Mutating an antibody Fv against NusB

The target was the transcription antitermination protein NusB: MTKTPATSQAPVASAPKRSLTPRRRAREYALQGVYQSLVMRRAGSLPNAAAIAKQLAEDPGFRRCQHDLFQGIFAGVLERTDELEGIITPALDRPINELSPVEHAALLIGVYELAIDLSVPYKVAINEAVELAKTFGGTDGHKYVNGVLDLLAQKLRSTEIQAG

The starting Fv, numbered sequentially along each chain, was: VH: EVQLVQSGAEVKKPGSSVKVSCKASGGNFLKAFISWVRQAPGQGLEWMGGIMVLLGKTNYAQKFQGRVTITADESTSTAYMELSSLRSEDTAVYYCARAGISEPYSISSWGQGTLVTVSS VL: NFMLTQPHSVSESPGKTVTISCTRSSGSIGSNFVYWYQQRPGSAPTTVIYRNSERASGVPDRFSGSIDSSSNSASLTISGLKTEDEADYYCQSSDERKRIMVFGGGTKLTVL

Backbone model:
């Protein structure tokens, strides 16, 4: 009955068909913030963390995210970007600035949780970063993210991996 | 405050090998880039190579490729440099130097140096 | 690979200012950071300047570093020279794609 409209428009339920948890929402907003920061850096601008966070907080869905998780990841990644890139770079097959900004952001978030926030189980850190790459990235970027994070986890979480 | 303590002086014959140790204390050894730099008598500093401890990734100066091996032991926080097929011109003080993983070319700490004398 | 060229020696009187140059042979001096090290006789080197111009902890503010793109060089400037500044000084830079470090040939500073 309903025709495809002349403009490209996907049907979207008024609520997501699959609800995101507050923690997954927090990571999705963190990816968007880190992505914006990377795009600004690549363009030669200094990112403004407070301005980015304020803009993200204006989105209606932001109220439903876990705010302490969002802030921890977003601020932690921006404060530690050089350290996190130092950890990631040896695991890459190409220069880090040749990654898509989505892959780059997902790796930063994943390594932040693997290396810094040890309360997050390593399988969760990897899976959530891979899911971010699937949600925001192209067809195969998530496989690359998974391979890099799996390699790094063997060193960053060796004790946890051996335990089980 | 990272401290680097190296093994003692050595006297070697031409054709043999030497292995110098560099024990780190303070800081996070896993997040270190350890370089080896030598200085022949009266000469300048010469970078030999280094190791990213986290993944064991090494890089060597072309001049030493094939003769130098750099390793790290995380359990003892110790890096090693082994130089093979020694010649008299390898007589030098050998320094280890530490940088952080975020800035691997920004040396923040130096070992005290190890004199290696190669003579017949 | 590239080379970093420094004058072999410089000398100046106490209280005066000296500048030690470090010229890069290929590639831009600005593409990678320049670092400066001081080495006194019989001692290991110590870092005095990070990232072109940032003083290491404990280094007096009379030490400064700079970059000049037009001459493809870096400079270490020491004002108010003191006799304890007498040492060898090395510049260092890198090629991050090849993952190598390069040191300059060193400059012997004499304070007369």
């Amino acid at each position: 009955m309903t025709k495809t409209p002349a403009t490209s428009q996907a049907p979207v339920a008024s609520a997501p068909k699959r609800s995101l948890t507050p923690r997954r929402r927090a990571r999705e907003y963190a990816l968007q913030g880190v992505y914006q920061s990377l795009v600004m850096r690549r363009a030669g601008s200094l990112p403004n963390a407070a301005a980015i966070a304020k803009q993200l907080a204006e989105d209606p869905g932001f109220r439903r995210c876990q705010h302490d998780l969002f802030q921890g990841i977003f601020a932690g990644v921006l404060e530690r970007t050089d350290e996190l890139e130092g950890i990631i770079t040896p695991a890459l097959d190409r220069p880090i600035n040749e990654l898509s900004p989505v892959e780059h952001a997902a790796l930063l978030i994943g390594v932040y949780e693997l290396a810094i926030d040890l309360s997050v189980p390593y399988k969760v850190a990897i899976n959530e970063a891979v899911e971010l790459a699937k949600t925001f990235g192209g067809t195969d970027g998530h496989k690359y993210v998974n391979g890099v994070l799996d390699l790094l986890a063997q060193k960053l979480r060796s004790t946890e991996i051996q335990a089980g | 405050e990272v401290q680097l303590v190296q093994s003692g002086a050595e006297v070697k014959k031409p054709g043999s090998s030497v292995k110098v140790s560099c024990k780190a204390s303070g800081g996070n050894f896993l997040k270190a880039f350890i370089s080896w730099v030598r200085q022949a008598p009266g000469q300048g500093l010469e970078w030999m190579g280094g190791i990213m401890v986290l993944l064991g990734k090494t890089n060597y100066a072309q001049k030493f490729q094939g003769r130098v091996t750099i390793t790290a032991d995380e359990s003892t926080s110790t890096a090693y440099m082994e130089l093979s097929s020694l010649r008299s011109e390898d007589t030098a003080v050998y320094y280890c130097a530490r940088a952080g993983i975020s800035e691997p070319y920004s040396i923040s700490s130096w070992g005290q140096g190890t004199l290696v004398t190669v003579s017949s | 690979n590239f080379m970093l060229t420094q004058p072999h020696s410089v000398s100046e009187s106490p209280g005066k200012t000296v500048t030690i140059s470090c010229t890069r042979s290929s590639g831009s001096i600005g593409s990678n950071f320049v670092y400066w090290y001081q080495q006194r006789p019989g001692s290991a080197p110590t870092t005095v300047i990070y990232r072109n111009s940032e003083r290491a902890s404990g280094v007096p503010d009379r030490f400064s570093g700079s970059i000049d793109s037009s001459s493809n060089s870096a400079s270490l400037t020491i004002s108010g020279l003191k006799t304890e500044d007498e040492a060898d000084y090395y510049c260092q830079s890198s090629d991050e794609r090849k993952r190598i470090m390069v040191f300059g040939g060193g400059t012997k500073l004499t304070v007369l």

All structures and binding outcomes here are computational predictions, and none has been measured.

Round 1 put arginine in place of H:Leu30 (H: and L: mark the binder's heavy and light chains, and target residues have no prefix). This CDR-H1 leucine only grazed Lys155. Predicted affinity was lower, so leucine stayed. The variant could not be placed reliably on the target, leaving the cause unclear.

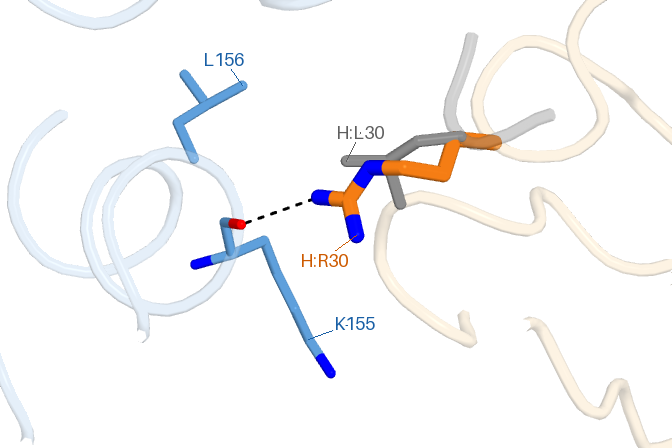
Arginine (orange) in place of H:Leu30 (gray), with target residues Lys155 and Leu156 (blue). Throughout, dashed lines are the polar contacts of just the one model drawn; a bond that most other predictions lack is treated as absent in the text.

Round 2 tried phenylalanine in place of H:Met52, a CDR-H2 residue that brushed Gly86 and Pro90. The variant was predicted to bind far more tightly and became the working design. The ring rested against Pro90, and L:Arg99 gained a hydrogen bond to the Leu92 backbone. A flat aromatic face probably suits the proline ring better than a flexible methionine does.

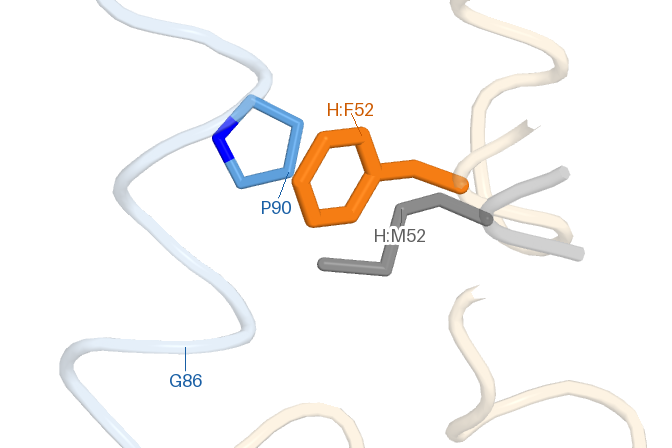
Phenylalanine in place of H:Met52, with Gly86 and Pro90.

In round 3, tyrosine went in place of L:Arg97 in CDR-L3, which lay against Pro95 and formed a salt bridge with Glu98. The mutation was computed to be unfavorable and was dropped. Tyrosine still met Pro95 but offered Glu98 no positive charge, the likely reason for the loss.

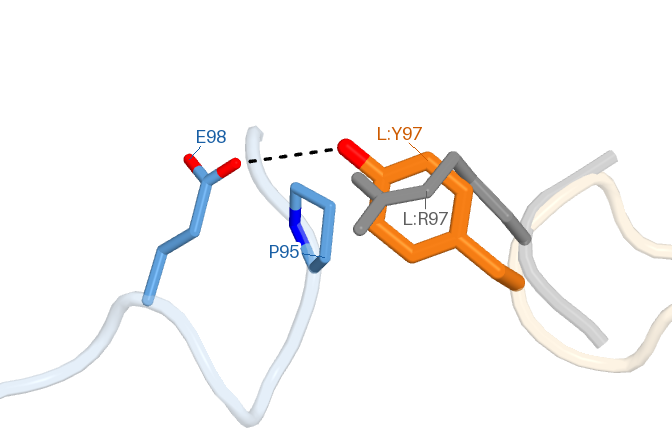
Tyrosine in place of L:Arg97, with Pro95 and Glu98, the old binder overlaid on the new pose.

Round 4 tested aspartate in place of H:Ser102, which touched Asp82 from CDR-H3. This was predicted to diminish binding, and serine stayed. The aspartate sat against both Asp82 and Glu83, where like charges probably repelled each other.

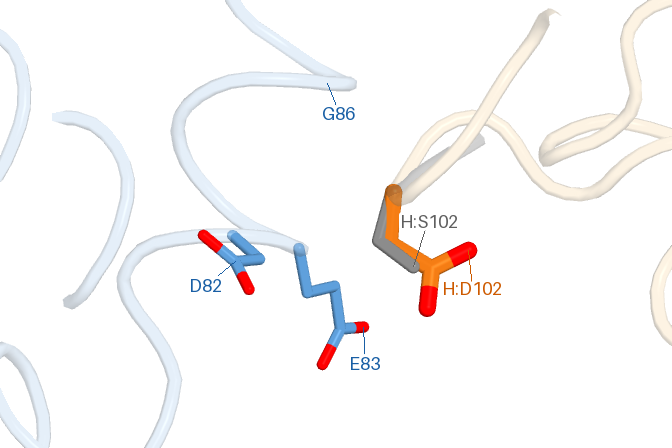
Aspartate in place of H:Ser102, with Asp82, Glu83 and Gly86.

Round 5 combined tyrosine in place of H:Leu54, proline in place of H:Lys57 and tyrosine in place of L:Arg97. In CDR-H2, the leucine had contacted Lys155 and Leu156, and the lysine had hydrogen-bonded to the Pro90 backbone. The arginine had engaged Pro95 and Glu98. Predicted affinity was far lower, and the set was discarded. No dependable pose emerged. Proline cannot donate lysine's hydrogen bond, and the light-chain mutation had been unfavorable alone, but each mutation's share is unknown.

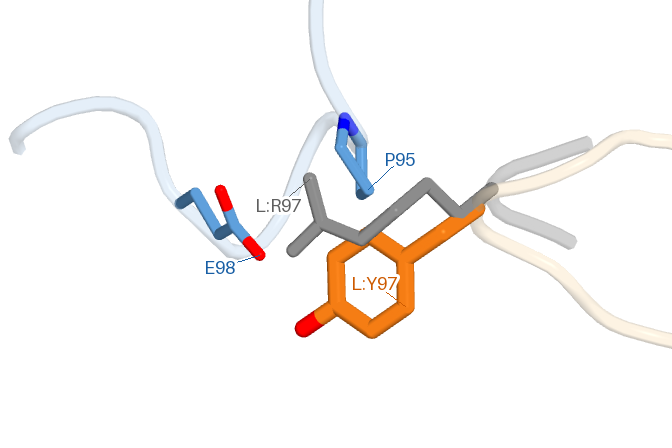
Tyrosine in place of L:Arg97, with Pro95 and Glu98, the variant overlaid on the earlier design's pose.

Round 6 introduced arginine in place of H:Gly100, a CDR-H3 residue with no persistent target contact. The mutation was predicted to boost binding and was carried forward. Arginine made no consistent contact either, so direct interactions do not explain the gain. Longer-range attraction to the acidic patch around Asp82 is one possibility.

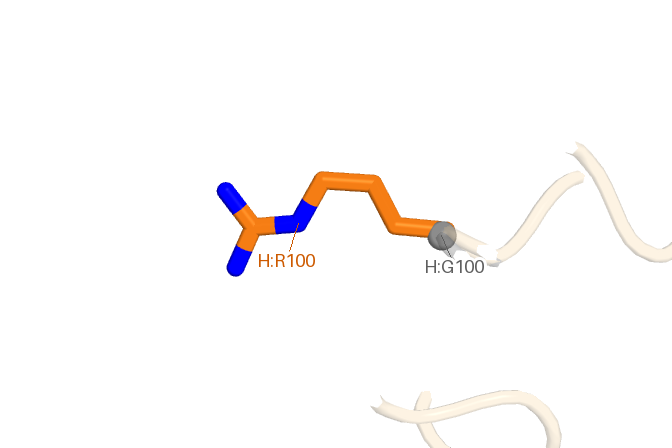
Arginine in place of H:Gly100, with no target residue close enough to show.

Round 7 put phenylalanine in place of H:Leu55, tyrosine in place of H:Lys57 and proline in place of H:Ile101. The leucine had nestled among Pro90, Ala91, Leu151 and Leu152, the lysine now only skimmed Pro90, and the isoleucine had covered Gly86 and Ile87. The variant was predicted to bind much more weakly and was set aside. Its placement on the target was uncertain. Larger rings may have crowded the interface, or proline may have distorted CDR-H3.

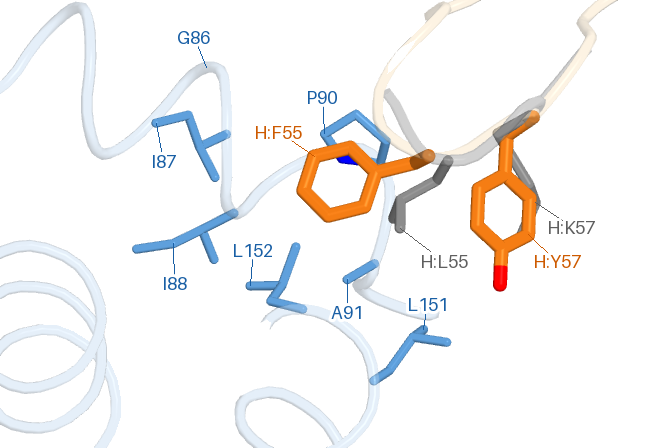
Phenylalanine in place of H:Leu55 and tyrosine in place of H:Lys57, overlaid on the earlier design's pose near Pro90, Ala91, Leu151 and Leu152.

Round 8 put methionine back in place of H:Phe52, whose ring lay on Pro90. The reversal was computed to be strongly unfavorable, so phenylalanine remained. Methionine still reached Pro90, but H:Leu54 shifted from Lys155 and Leu156 to Ile87, and H:Ser102 lost contact with Glu83. Together with round 2, this suggests that the shape of the side chain on Pro90 matters more than contact alone.

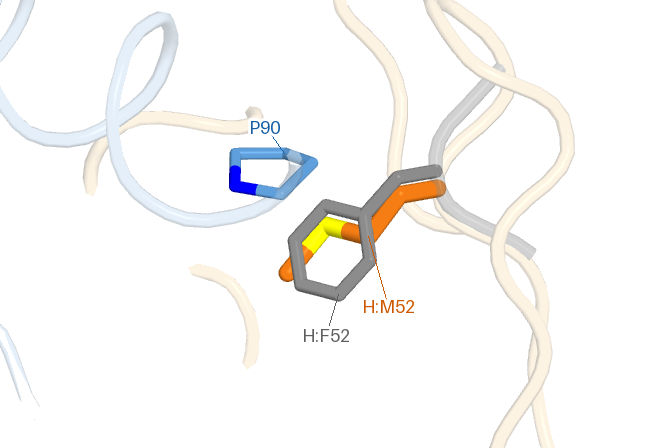
Methionine in place of H:Phe52, with Pro90.

Round 9 brought histidine in place of H:Phe52, isoleucine in place of H:Leu54 and serine in place of H:Ile101. The phenylalanine had touched Pro90, the leucine Lys155 and Leu156, and the isoleucine Gly86 and Ile87. Predicted affinity was about the same, and the working design stood. H:His52 stayed on Pro90, H:Ile54 met Ile87 and Lys155, and H:Ser101 sat against Gly86 and hydrogen-bonded to its backbone. Elsewhere, H:Lys31 and H:Arg100 gained contacts while H:Ser102 and L:Arg99 lost some. The mutations may each have been neutral, or their effects may have cancelled.

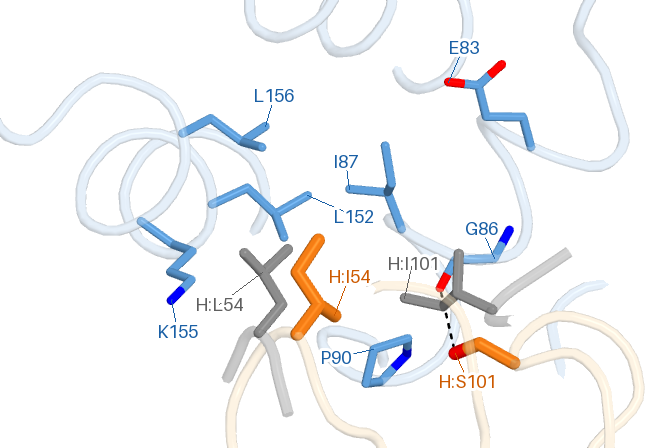
Isoleucine in place of H:Leu54 and serine in place of H:Ile101, with target residues including Gly86, Ile87 and Lys155.

Round 10 combined leucine in place of H:Lys31, serine in place of H:Ile101 and aspartate in place of L:Glu96. The CDR-H1 lysine had formed a salt bridge with Glu83, the isoleucine had rested on Gly86 and Ile87, and the CDR-L3 glutamate had lacked a regular partner on the target. Predicted affinity was far higher, and all three entered the working design.

H:Leu31 lay against Glu83 and Ile87, H:Ser101 again hydrogen-bonded to the Gly86 backbone, and L:Asp96 touched Pro95. In CDR-H2, H:Phe52 added Thr89, H:Leu55 added Lys155 and H:Leu54 traded Leu156 for Ile87, while H:Ser102 lost its packing against Asp82 and Glu83. Plausibly, the leucines took over covering Ile87 while the small serine reached backbone left accessible by glycine. None of the three mutations was tested alone, so the credit belongs to the set.

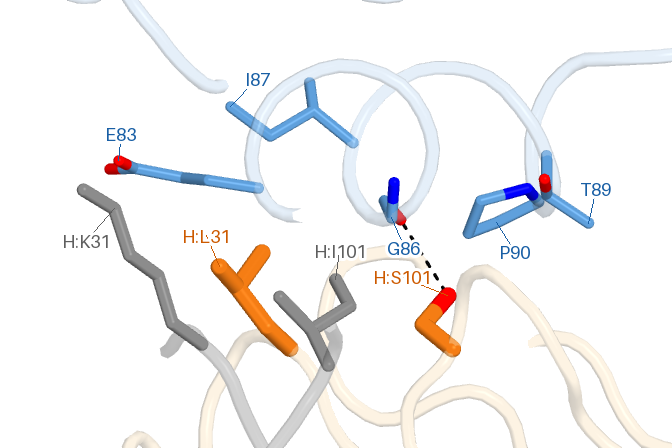
Serine in place of H:Ile101 and leucine in place of H:Lys31, with target residues including Glu83, Gly86 and Ile87.

Round 11 tried phenylalanine in place of H:Lys57, which by then hydrogen-bonded to the backbone of Pro90 and Leu92. The mutation was predicted to diminish binding greatly and was not kept. The ring found Leu151, but that nonpolar contact apparently could not replace the bonds that lysine's amino group donated to the backbone carbonyls.

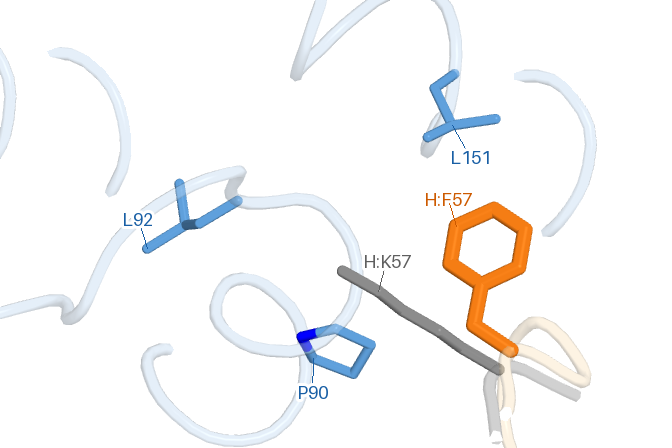
Phenylalanine in place of H:Lys57, with Pro90, Leu92 and Leu151.

Round 12 put phenylalanine in place of H:Leu31, threonine in place of H:Lys57 and tyrosine in place of H:Arg100. The leucine had contacted Glu83 and Ile87, the lysine had held the Pro90 and Leu92 backbone, and the arginine had by now formed a salt bridge with Asp82. This variant was predicted to bind far more weakly, leaving the working design unchanged. H:Phe31 touched Ile87 and Leu156, but neither H:Thr57 nor H:Tyr100 held a lasting contact, and H:Ser101 lost its bond to Gly86. The missing polar interactions are a likely cause, though no single mutation can be blamed.

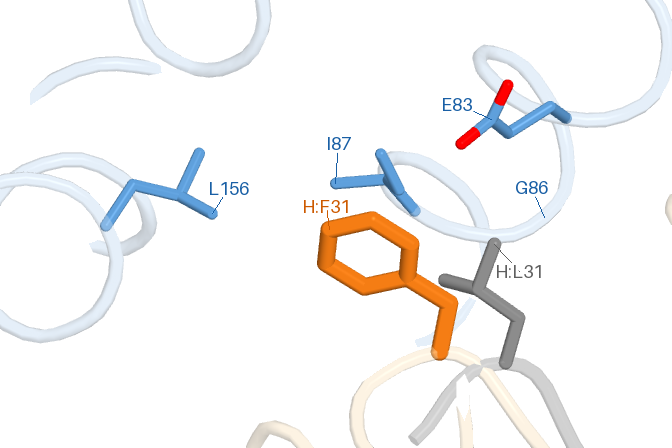
Phenylalanine in place of H:Leu31, with Glu83, Gly86, Ile87 and Leu156.

In round 13, lysine went in place of H:Ser101, which sat against Gly86 and bonded to its backbone. The mutation was computed to be highly unfavorable, and serine was retained. Lysine formed a salt bridge with Glu83, but the Gly86 bond disappeared, as did the H:Arg100 bridge to Asp82 and the H:Leu31 contact with Glu83. Despite new contacts from H:Ser102 and L:Arg99, the long side chain seems to have disrupted more than it added.

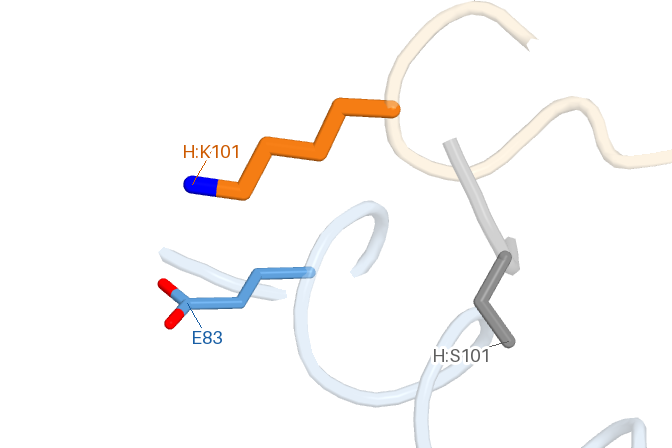
Lysine in place of H:Ser101, with Glu83, the old binder overlaid on the new pose.

Round 14 tested histidine alone in place of H:Phe52, which contacted Thr89 and Pro90. Predicted affinity was essentially unchanged, and phenylalanine stayed. Histidine kept only the Pro90 contact, suggesting that a flat ring on the proline was the important feature.

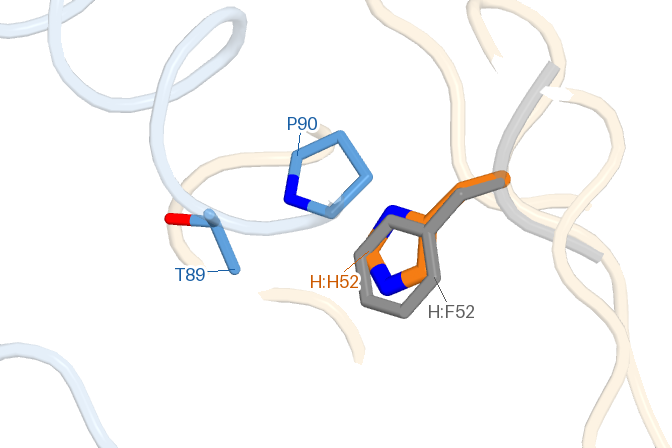
Histidine in place of H:Phe52, with Thr89 and Pro90.

The best design overall came from round 10 and was predicted to bind far more tightly than the starting Fv, with a confidently modelled interface. It carried H:Leu31, H:Phe52, H:Arg100, H:Ser101 and L:Asp96: VH: EVQLVQSGAEVKKPGSSVKVSCKASGGNFLLAFISWVRQAPGQGLEWMGGIFVLLGKTNYAQKFQGRVTITADESTSTAYMELSSLRSEDTAVYYCARARSSEPYSISSWGQGTLVTVSS VL: NFMLTQPHSVSESPGKTVTISCTRSSGSIGSNFVYWYQQRPGSAPTTVIYRNSERASGVPDRFSGSIDSSSNSASLTISGLKTEDEADYYCQSSDDRKRIMVFGGGTKLTVL

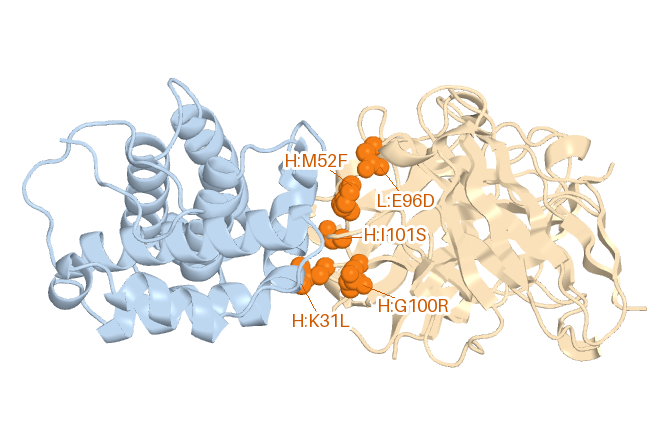
The final complex, with NusB pale blue, the binder pale orange and side chains that differ from the start as orange spheres.

Against this face of NusB, the predictions favor a nonpolar center. Position H:52 does best with an aromatic ring on Pro90, either phenylalanine or histidine. Leucines at H:31, H:54 and H:55 together cover Ile87, Pro90, Ala91, Leu151 and Lys155, although these positions were only mutated in combinations.

Around that center, the predictions favor hydrogen-bond donors for the target's backbone: lysine at H:57 for Pro90 and Leu92, and a small serine at H:101 for Gly86. They also favor arginines at H:100 and L:97, opposite Asp82 and Glu98, and a neutral serine at H:102, which hydrogen-bonds to Asp82 in the final model. L:Arg99 on the Leu92 backbone and the framework salt bridge from H:Glu74 to Lys155 add to the modelled interface but were never varied. The changes to avoid are methionine at H:52, arginine at H:30, an acid at H:102, lysine at H:101, and trading the polar contacts of H:Lys57 or L:Arg97 for aromatic bulk.